# Fitting a Helical Minibinder to Legionella Lgt1

## The starting design

The starting design is an 85-residue minibinder that lays its second and third helices against a Lgt1 glycosyltransferase domain-containing protein from Legionella.

Target sequence: MTYNFNPHRHVKIWLSKDKDSFLNLENRVRLVKMRDDNPEDEITFIYDSSLLSARAQLELQTFCKQYGIIAKDVRTEIIPFCATDNQQTLIALYEDEIGNLDTGGNLAAASDILRWLKPVYDSGIYSDFDI

Starting binder: MSIFEKILKKLRKKIKKYRKLVKKFKKTKGKYSERKKRIIRALFRFAEKVEERIKELAEQGSSRAERYLKASDVALEMIEERLRA

From helix 2, the binder's Ala42, Leu43 and Phe46 gather around the target's Trp116, while its Lys49 and Arg53 form salt bridges with the target's Asp112 and Glu97. From helix 3, the binder's Arg64 and Arg67 pair with the target's Asp96, and its Tyr68 rests on the target's Leu93 and Glu97. At one edge, the binder's Arg35 and Ile39 meet the target's N-terminal loop.

All structures and outcomes here are computed predictions, not measurements. Each trial makes substitutions in the best binder so far, called the parent, and is compared with it.

## The face around Trp116 and its borders

Problem: With glutamate 81 to serine, is binding to the target tightened or loosened?

Solution: Loosened, by the look of the prediction, so the parent stays. Glu81, on binder helix 3, has no lasting target contact, and the variant cannot be placed reliably. The contacts do not explain the loss, though serine's weaker preference for helices may contribute.

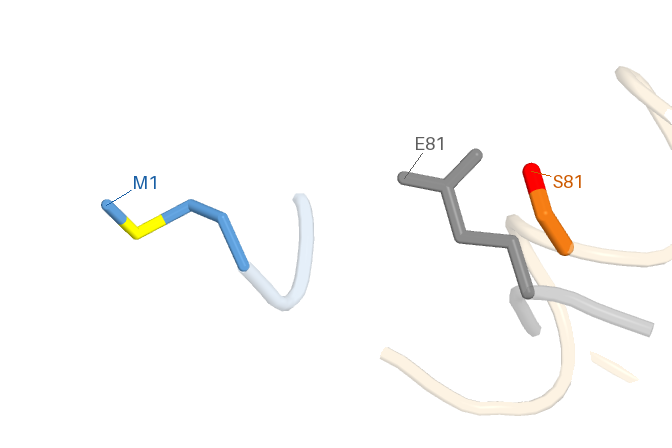
Glutamate 81 to serine near the target's Met1, with the old side chain gray, the new one orange and target residues blue. These views use one predicted model apiece and draw its polar contacts as dashes; some don't hold up in repeat predictions, and the text doesn't count them.

Problem: Would leucine 43 to tryptophan, together with glutamate 77 to leucine, hurt how this binder sticks to the target?

Solution: Yes, the pair is predicted to hurt badly and is dropped. In the parent, Leu43 sits against the target's Trp116 and Glu77 hydrogen-bonds to the target's Asn86. The variant has no dependable pose. Tryptophan may crowd the first site, and leucine cannot make the side-chain hydrogen bond at the second, but their effects cannot be separated.

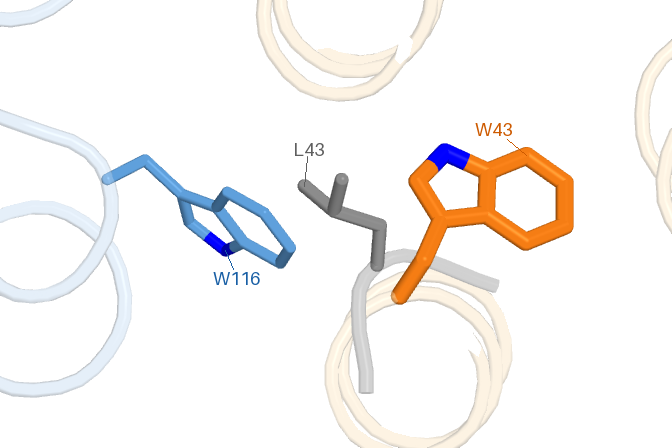
Leucine 43 to tryptophan beside the target's Trp116.

Problem: Is the phenylalanine 46 to tyrosine variant worth pursuing for binding?

Solution: No, it is predicted to bind worse, and phenylalanine stays. The binder's Phe46 nestles against the target's Asp112, Ile113 and Trp116. Tyrosine keeps the ring but adds a hydroxyl, and its placement is uncertain. A polar group is probably costly to bury in this largely hydrophobic spot.

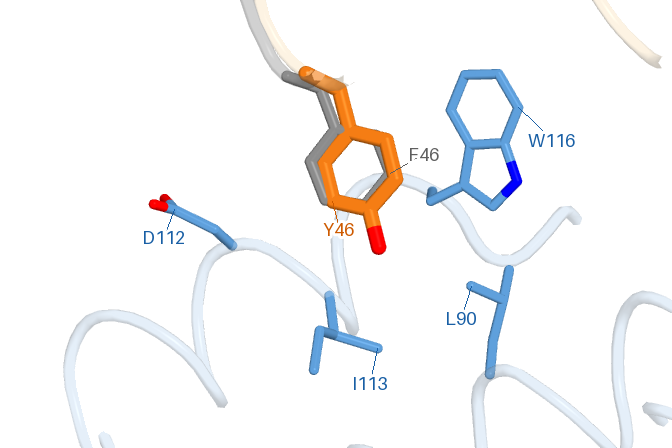
Phenylalanine 46 to tyrosine among the target's Leu90, Asp112, Ile113 and Trp116.

Problem: How does isoleucine 39 to alanine, combined with alanine 71 to leucine, look for binding?

Solution: Promising: predicted binding improves, and both substitutions enter the parent. On helix 3, Ala71 only grazes the target's Thr89 and Leu93, whereas Leu71 settles against the target's Leu93 and Ile113. On helix 2, Ala39 gives up isoleucine's contact with the target's Tyr3 and just brushes Trp116. The binder's Arg35 also gains the target's Ile125. Filling a hydrophobic gap is a plausible explanation, though neither substitution is tested alone.

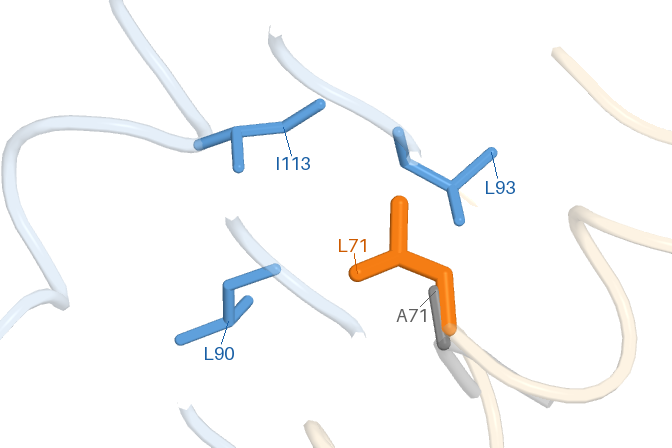
Alanine 71 to leucine beside the target's Leu90, Leu93 and Ile113.

## Salt bridges and the rim

Problem: Could arginine 53 to alanine, with leucine 71 to isoleucine, weaken the interaction with the target?

Solution: Yes, the prediction is much weaker, and neither is kept. The binder's Arg53 bridges to the target's Glu97 and hydrogen-bonds to the backbone of its Gly104, which alanine's side chain cannot do. Isoleucine branches closer to the backbone than Leu71 and may fit the target's Leu93 and Ile113 less well. Either could account for the variant's lack of a reliable pose.

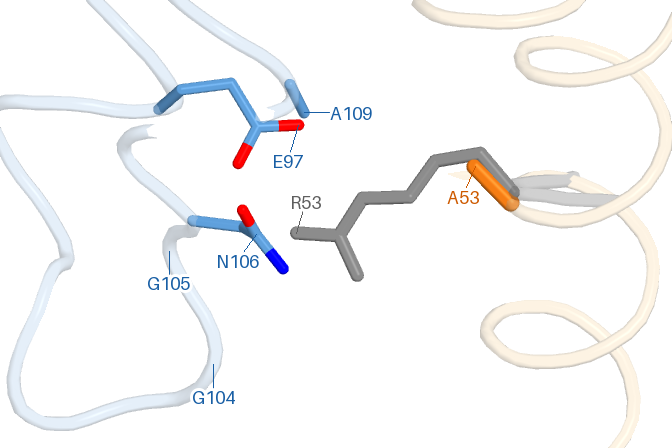
Arginine 53 to alanine, laid onto the parent's pose, near the target's Glu97, Gly104 and Asn106.

Problem: Does arginine 35 to aspartate tighten or loosen binding?

Solution: It tightens it, according to the model, and Asp35 joins the parent. This helix 2 position keeps its contact with the target's Phe5 and loses the one with Ile125. Elsewhere, the binder's Ala39 now meets the target's Phe5, and its Arg82 meets the target's Tyr3. Aspartate forms no salt bridge to the target, so the gain may come from a shorter side chain letting this edge settle differently.

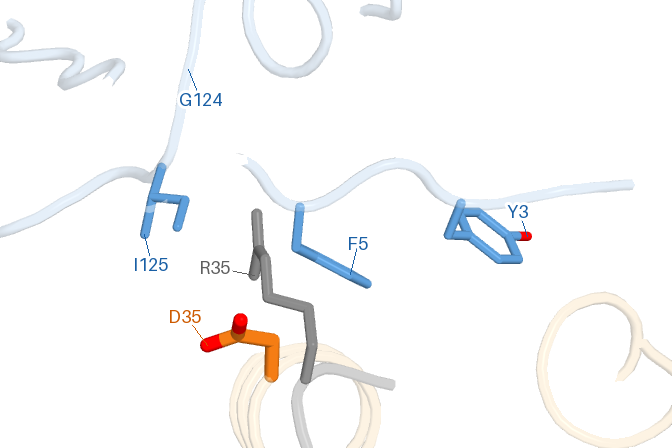
Arginine 35 to aspartate near the target's Tyr3, Phe5 and Ile125.

Problem: Would leucine 43 to isoleucine, plus lysine 49 to tyrosine, hurt the binder's hold?

Solution: Yes, a large loss is predicted, so the parent is unchanged. Isoleucine reshapes the side chain that meets the target's Trp116, while tyrosine removes the charge that pairs with the target's Asp112. No trustworthy pose emerges. Leu43 has now been replaced in two unfavorable variants, but never alone, so its own importance remains open.

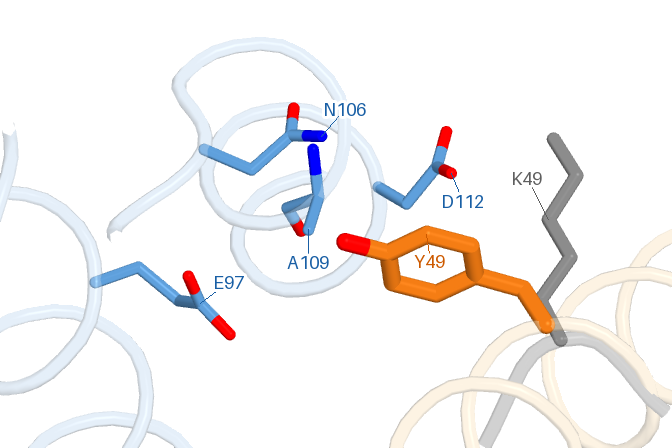
Lysine 49 to tyrosine, laid onto the parent's pose, near the target's Glu97, Asn106 and Asp112.

Problem: Is glutamate 77 to tyrosine worth pursuing for binding?

Solution: Yes, it is expected to bind better and is carried forward. The binder's Glu77 hydrogen-bonds to the target's Asn86, while Tyr77 makes only glancing contact with it. That bond is evidently dispensable, so its loss alone is a poor explanation for the earlier result with Leu77. The contacts do not account for the gain, although shedding a negative charge near an acidic surface might help.

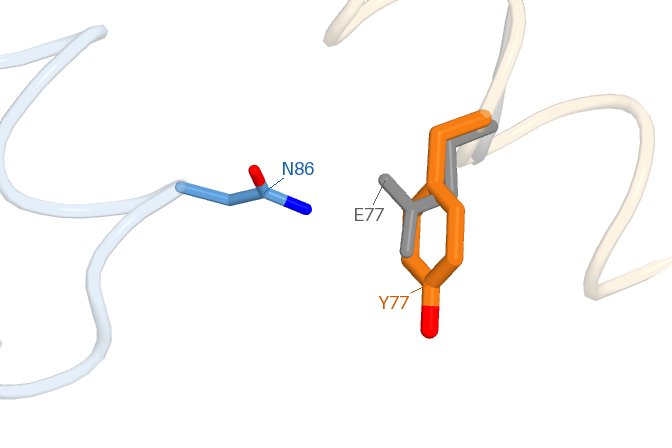
Glutamate 77 to tyrosine beside the target's Asn86.

## The acidic patch and beyond

Problem: How does tyrosine 68 to glutamine look for binding?

Solution: Poor; predicted binding deteriorates sharply, and tyrosine stays. The binder's Tyr68 lies against the target's Leu93 and Glu97 and hydrogen-bonds to the latter. Glutamine can also form hydrogen bonds, yet the variant finds no clear pose. This suggests that the ring's broad surface matters, along with the way it positions the hydroxyl.

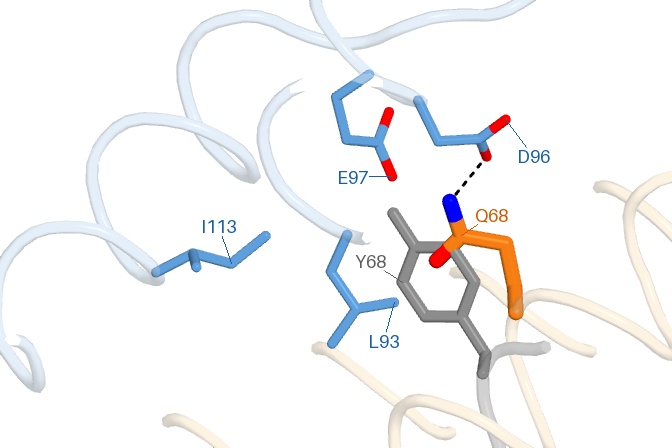
Tyrosine 68 to glutamine among the target's Leu93, Asp96, Glu97 and Ile113.

Problem: Could lysine 49 to alanine weaken the interaction?

Solution: Yes, it likely weakens it greatly, and it is set aside. Alanine cannot reproduce the salt bridge from the binder's Lys49 to the target's Asp112, and the pose becomes uncertain. This single substitution shows that lysine matters to the prediction in its own right. Losing its charge could also be enough to explain the earlier variant containing Tyr49.

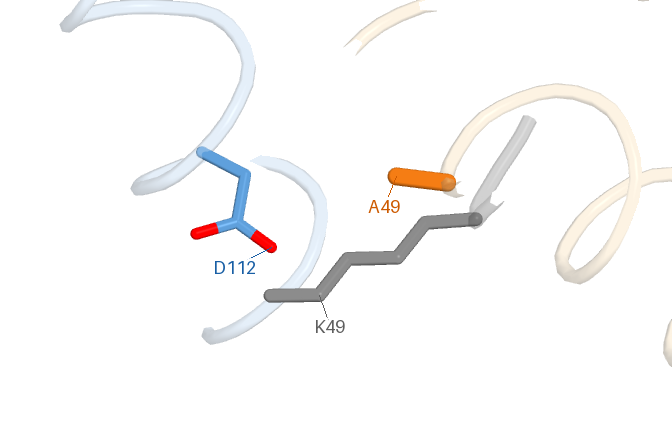
Lysine 49 to alanine opposite the target's Asp112.

Problem: With tyrosine 68 to lysine, is binding tightened or loosened?

Solution: Greatly loosened, by the look of the model, so Tyr68 remains. A positive charge might seem suited to the target's Asp96 and Glu97, but the variant has no settled placement. Like glutamine, lysine is flexible and lacks a ring to cover the target's Leu93. Charge apparently cannot stand in for shape here.

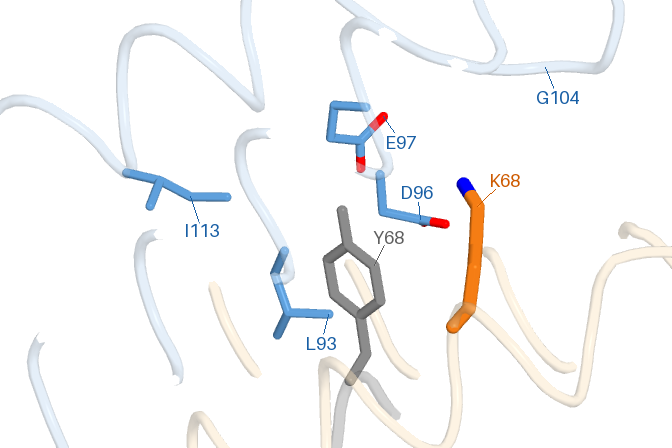
Tyrosine 68 to lysine, laid onto the parent's pose, near the target's Leu93, Asp96 and Glu97.

Problem: Would serine 33 to methionine hurt how the binder sticks?

Solution: No, the prediction shows no real effect, and the parent stands. Ser33, in a binder loop, only skims the target's Tyr3, and methionine finds no lasting partner. The binder's Ala39 also loses touch with the target's Phe5, at no evident cost. A larger hydrophobic side chain seems to add little when it has nothing to rest against.

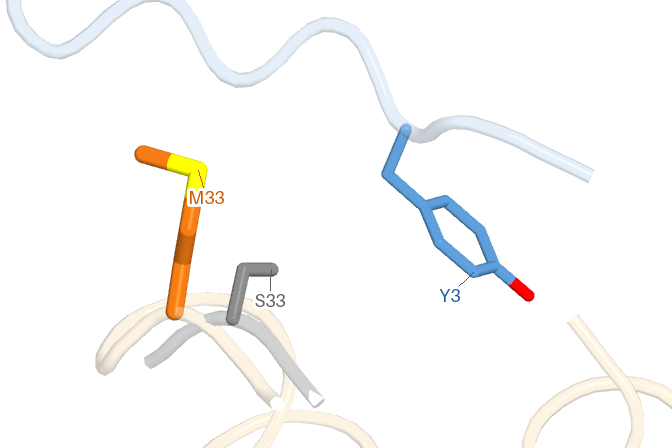
Serine 33 to methionine near the target's Tyr3.

Problem: Is the phenylalanine 46 to asparagine variant worth pursuing?

Solution: No, its computed binding is far worse, and it is not kept. A small polar amide replaces the ring lying against the target's Asp112, Ile113 and Trp116, and no reliable pose results. Tyrosine, which retains the ring, costs less against its own parent. Together they suggest that this site favors both bulk and a nonpolar surface.

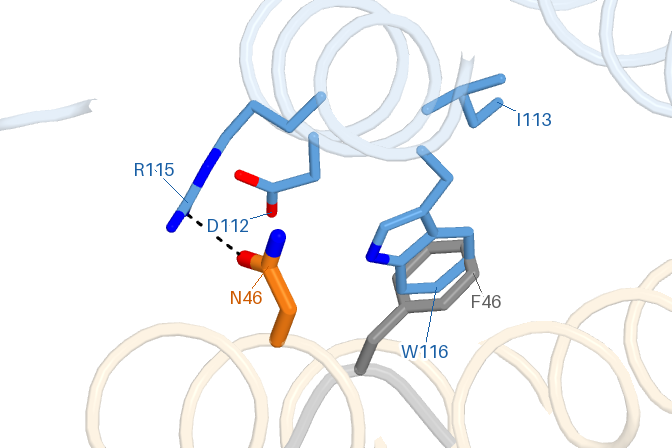
Phenylalanine 46 to asparagine among the target's Asp112, Ile113, Arg115 and Trp116.

Problem: How does arginine 64 to tyrosine look for binding?

Solution: Poor; modelled binding falls steeply, so arginine stays. In this parent, Arg64 on helix 3 leans on the target's Asp96 and forms salt bridges with both Asp96 and Glu97. The variant cannot be positioned with confidence. Tyrosine offers bulk but no positive charge, which is probably what these neighboring carboxylates require.

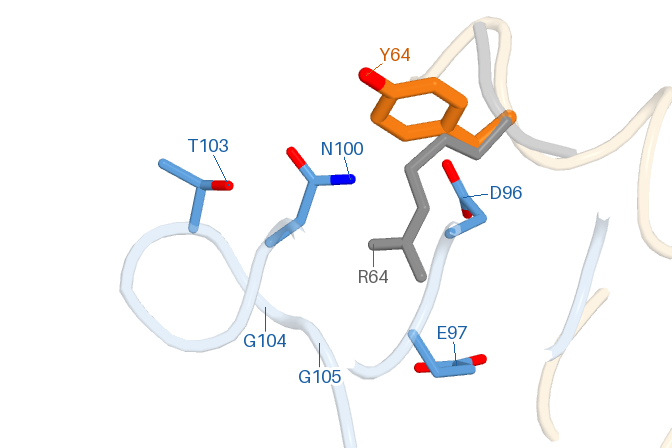
Arginine 64 to tyrosine, laid onto the parent's pose, near the target's Asp96, Glu97 and Asn100.

## The target's N-terminal loop

Problem: Could lysine 36 to threonine, together with arginine 45 to lysine, weaken the interaction?

Solution: Unlikely; the pair is predicted to strengthen it, and both pass into the parent. On binder helix 2, Lys36 rests on the target's Tyr3, whereas Thr36 lightly touches the target's Phe5. Position 45 has no persistent target contact with either side chain. Less bulk or positive charge beside the loop may help, but the contacts give no clear reason, and neither substitution can be credited alone.

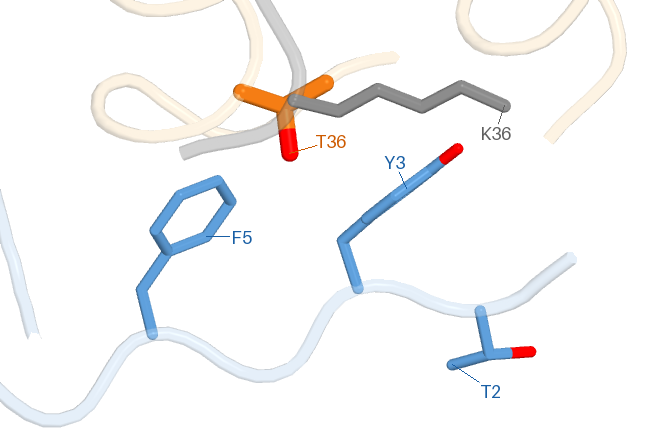
Lysine 36 to threonine near the target's Thr2, Tyr3 and Phe5.

Problem: With aspartate 35 to lysine, is binding tightened or loosened?

Solution: Loosened, the prediction suggests, and Asp35 is retained. Aspartate touches the target's Phe5, while lysine extends along its Tyr3, Asn4 and Phe5 and hydrogen-bonds to the Tyr3 backbone. More contact evidently need not mean a better design. The binder's Ala39 loses the target's Phe5, though that also happens harmlessly with Met33. Since aspartate outperforms both arginine and lysine, a long, positive side chain appears ill suited here.

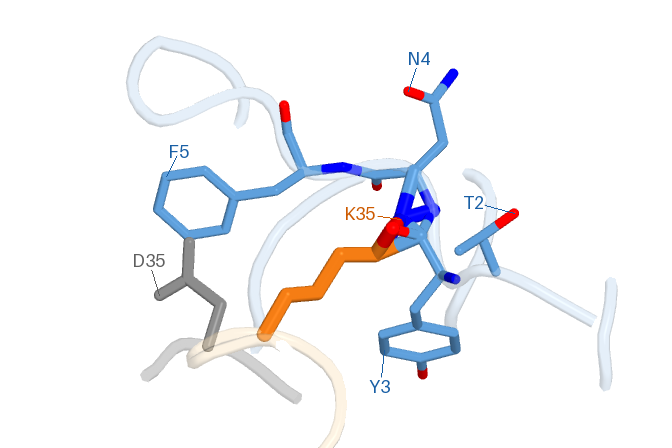
Aspartate 35 to lysine beside the target's Tyr3, Asn4 and Phe5.

## The interface as a whole

The best design overall carries Asp35, Thr36, Ala39, Lys45, Leu71 and Tyr77. It is predicted to bind far better than the starting design, with a confidently modelled interface.

Final binder: MSIFEKILKKLRKKIKKYRKLVKKFKKTKGKYSEDTKRAIRALFKFAEKVEERIKELAEQGSSRAERYLKLSDVALYMIEERLRA

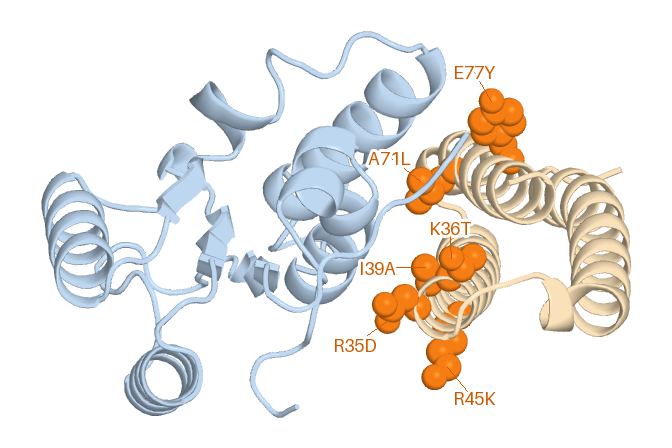
The final complex, with the target pale blue, the binder pale orange and side chains that differ from the start as orange spheres.

The predictions favor a hydrophobic center over the target's Leu93, Ile113 and Trp116. On the binder, that means phenylalanine at 46 and tyrosine at 68, whose ring provides packing while its hydroxyl reaches the target's Asp96 and Glu97. Leu43 and Leu71 complete this center, although both are varied only alongside other substitutions.

Around it, the predictions favor long, positive binder side chains facing the target's acids: Lys49 at Asp112, and Arg64 at Asp96 and Glu97. The binder's Arg53 and Arg67 fit the same pattern, but the first is never changed alone and the second is untested.

At the rim, they favor tyrosine over glutamate at binder position 77, glutamate over serine at 81, and aspartate at 35, with short side chains at 36 and 39 supported only in pairs. They disfavor adding polarity at 46, removing the ring at 68, neutralizing 49 or 64, and placing a long, positive side chain at 35.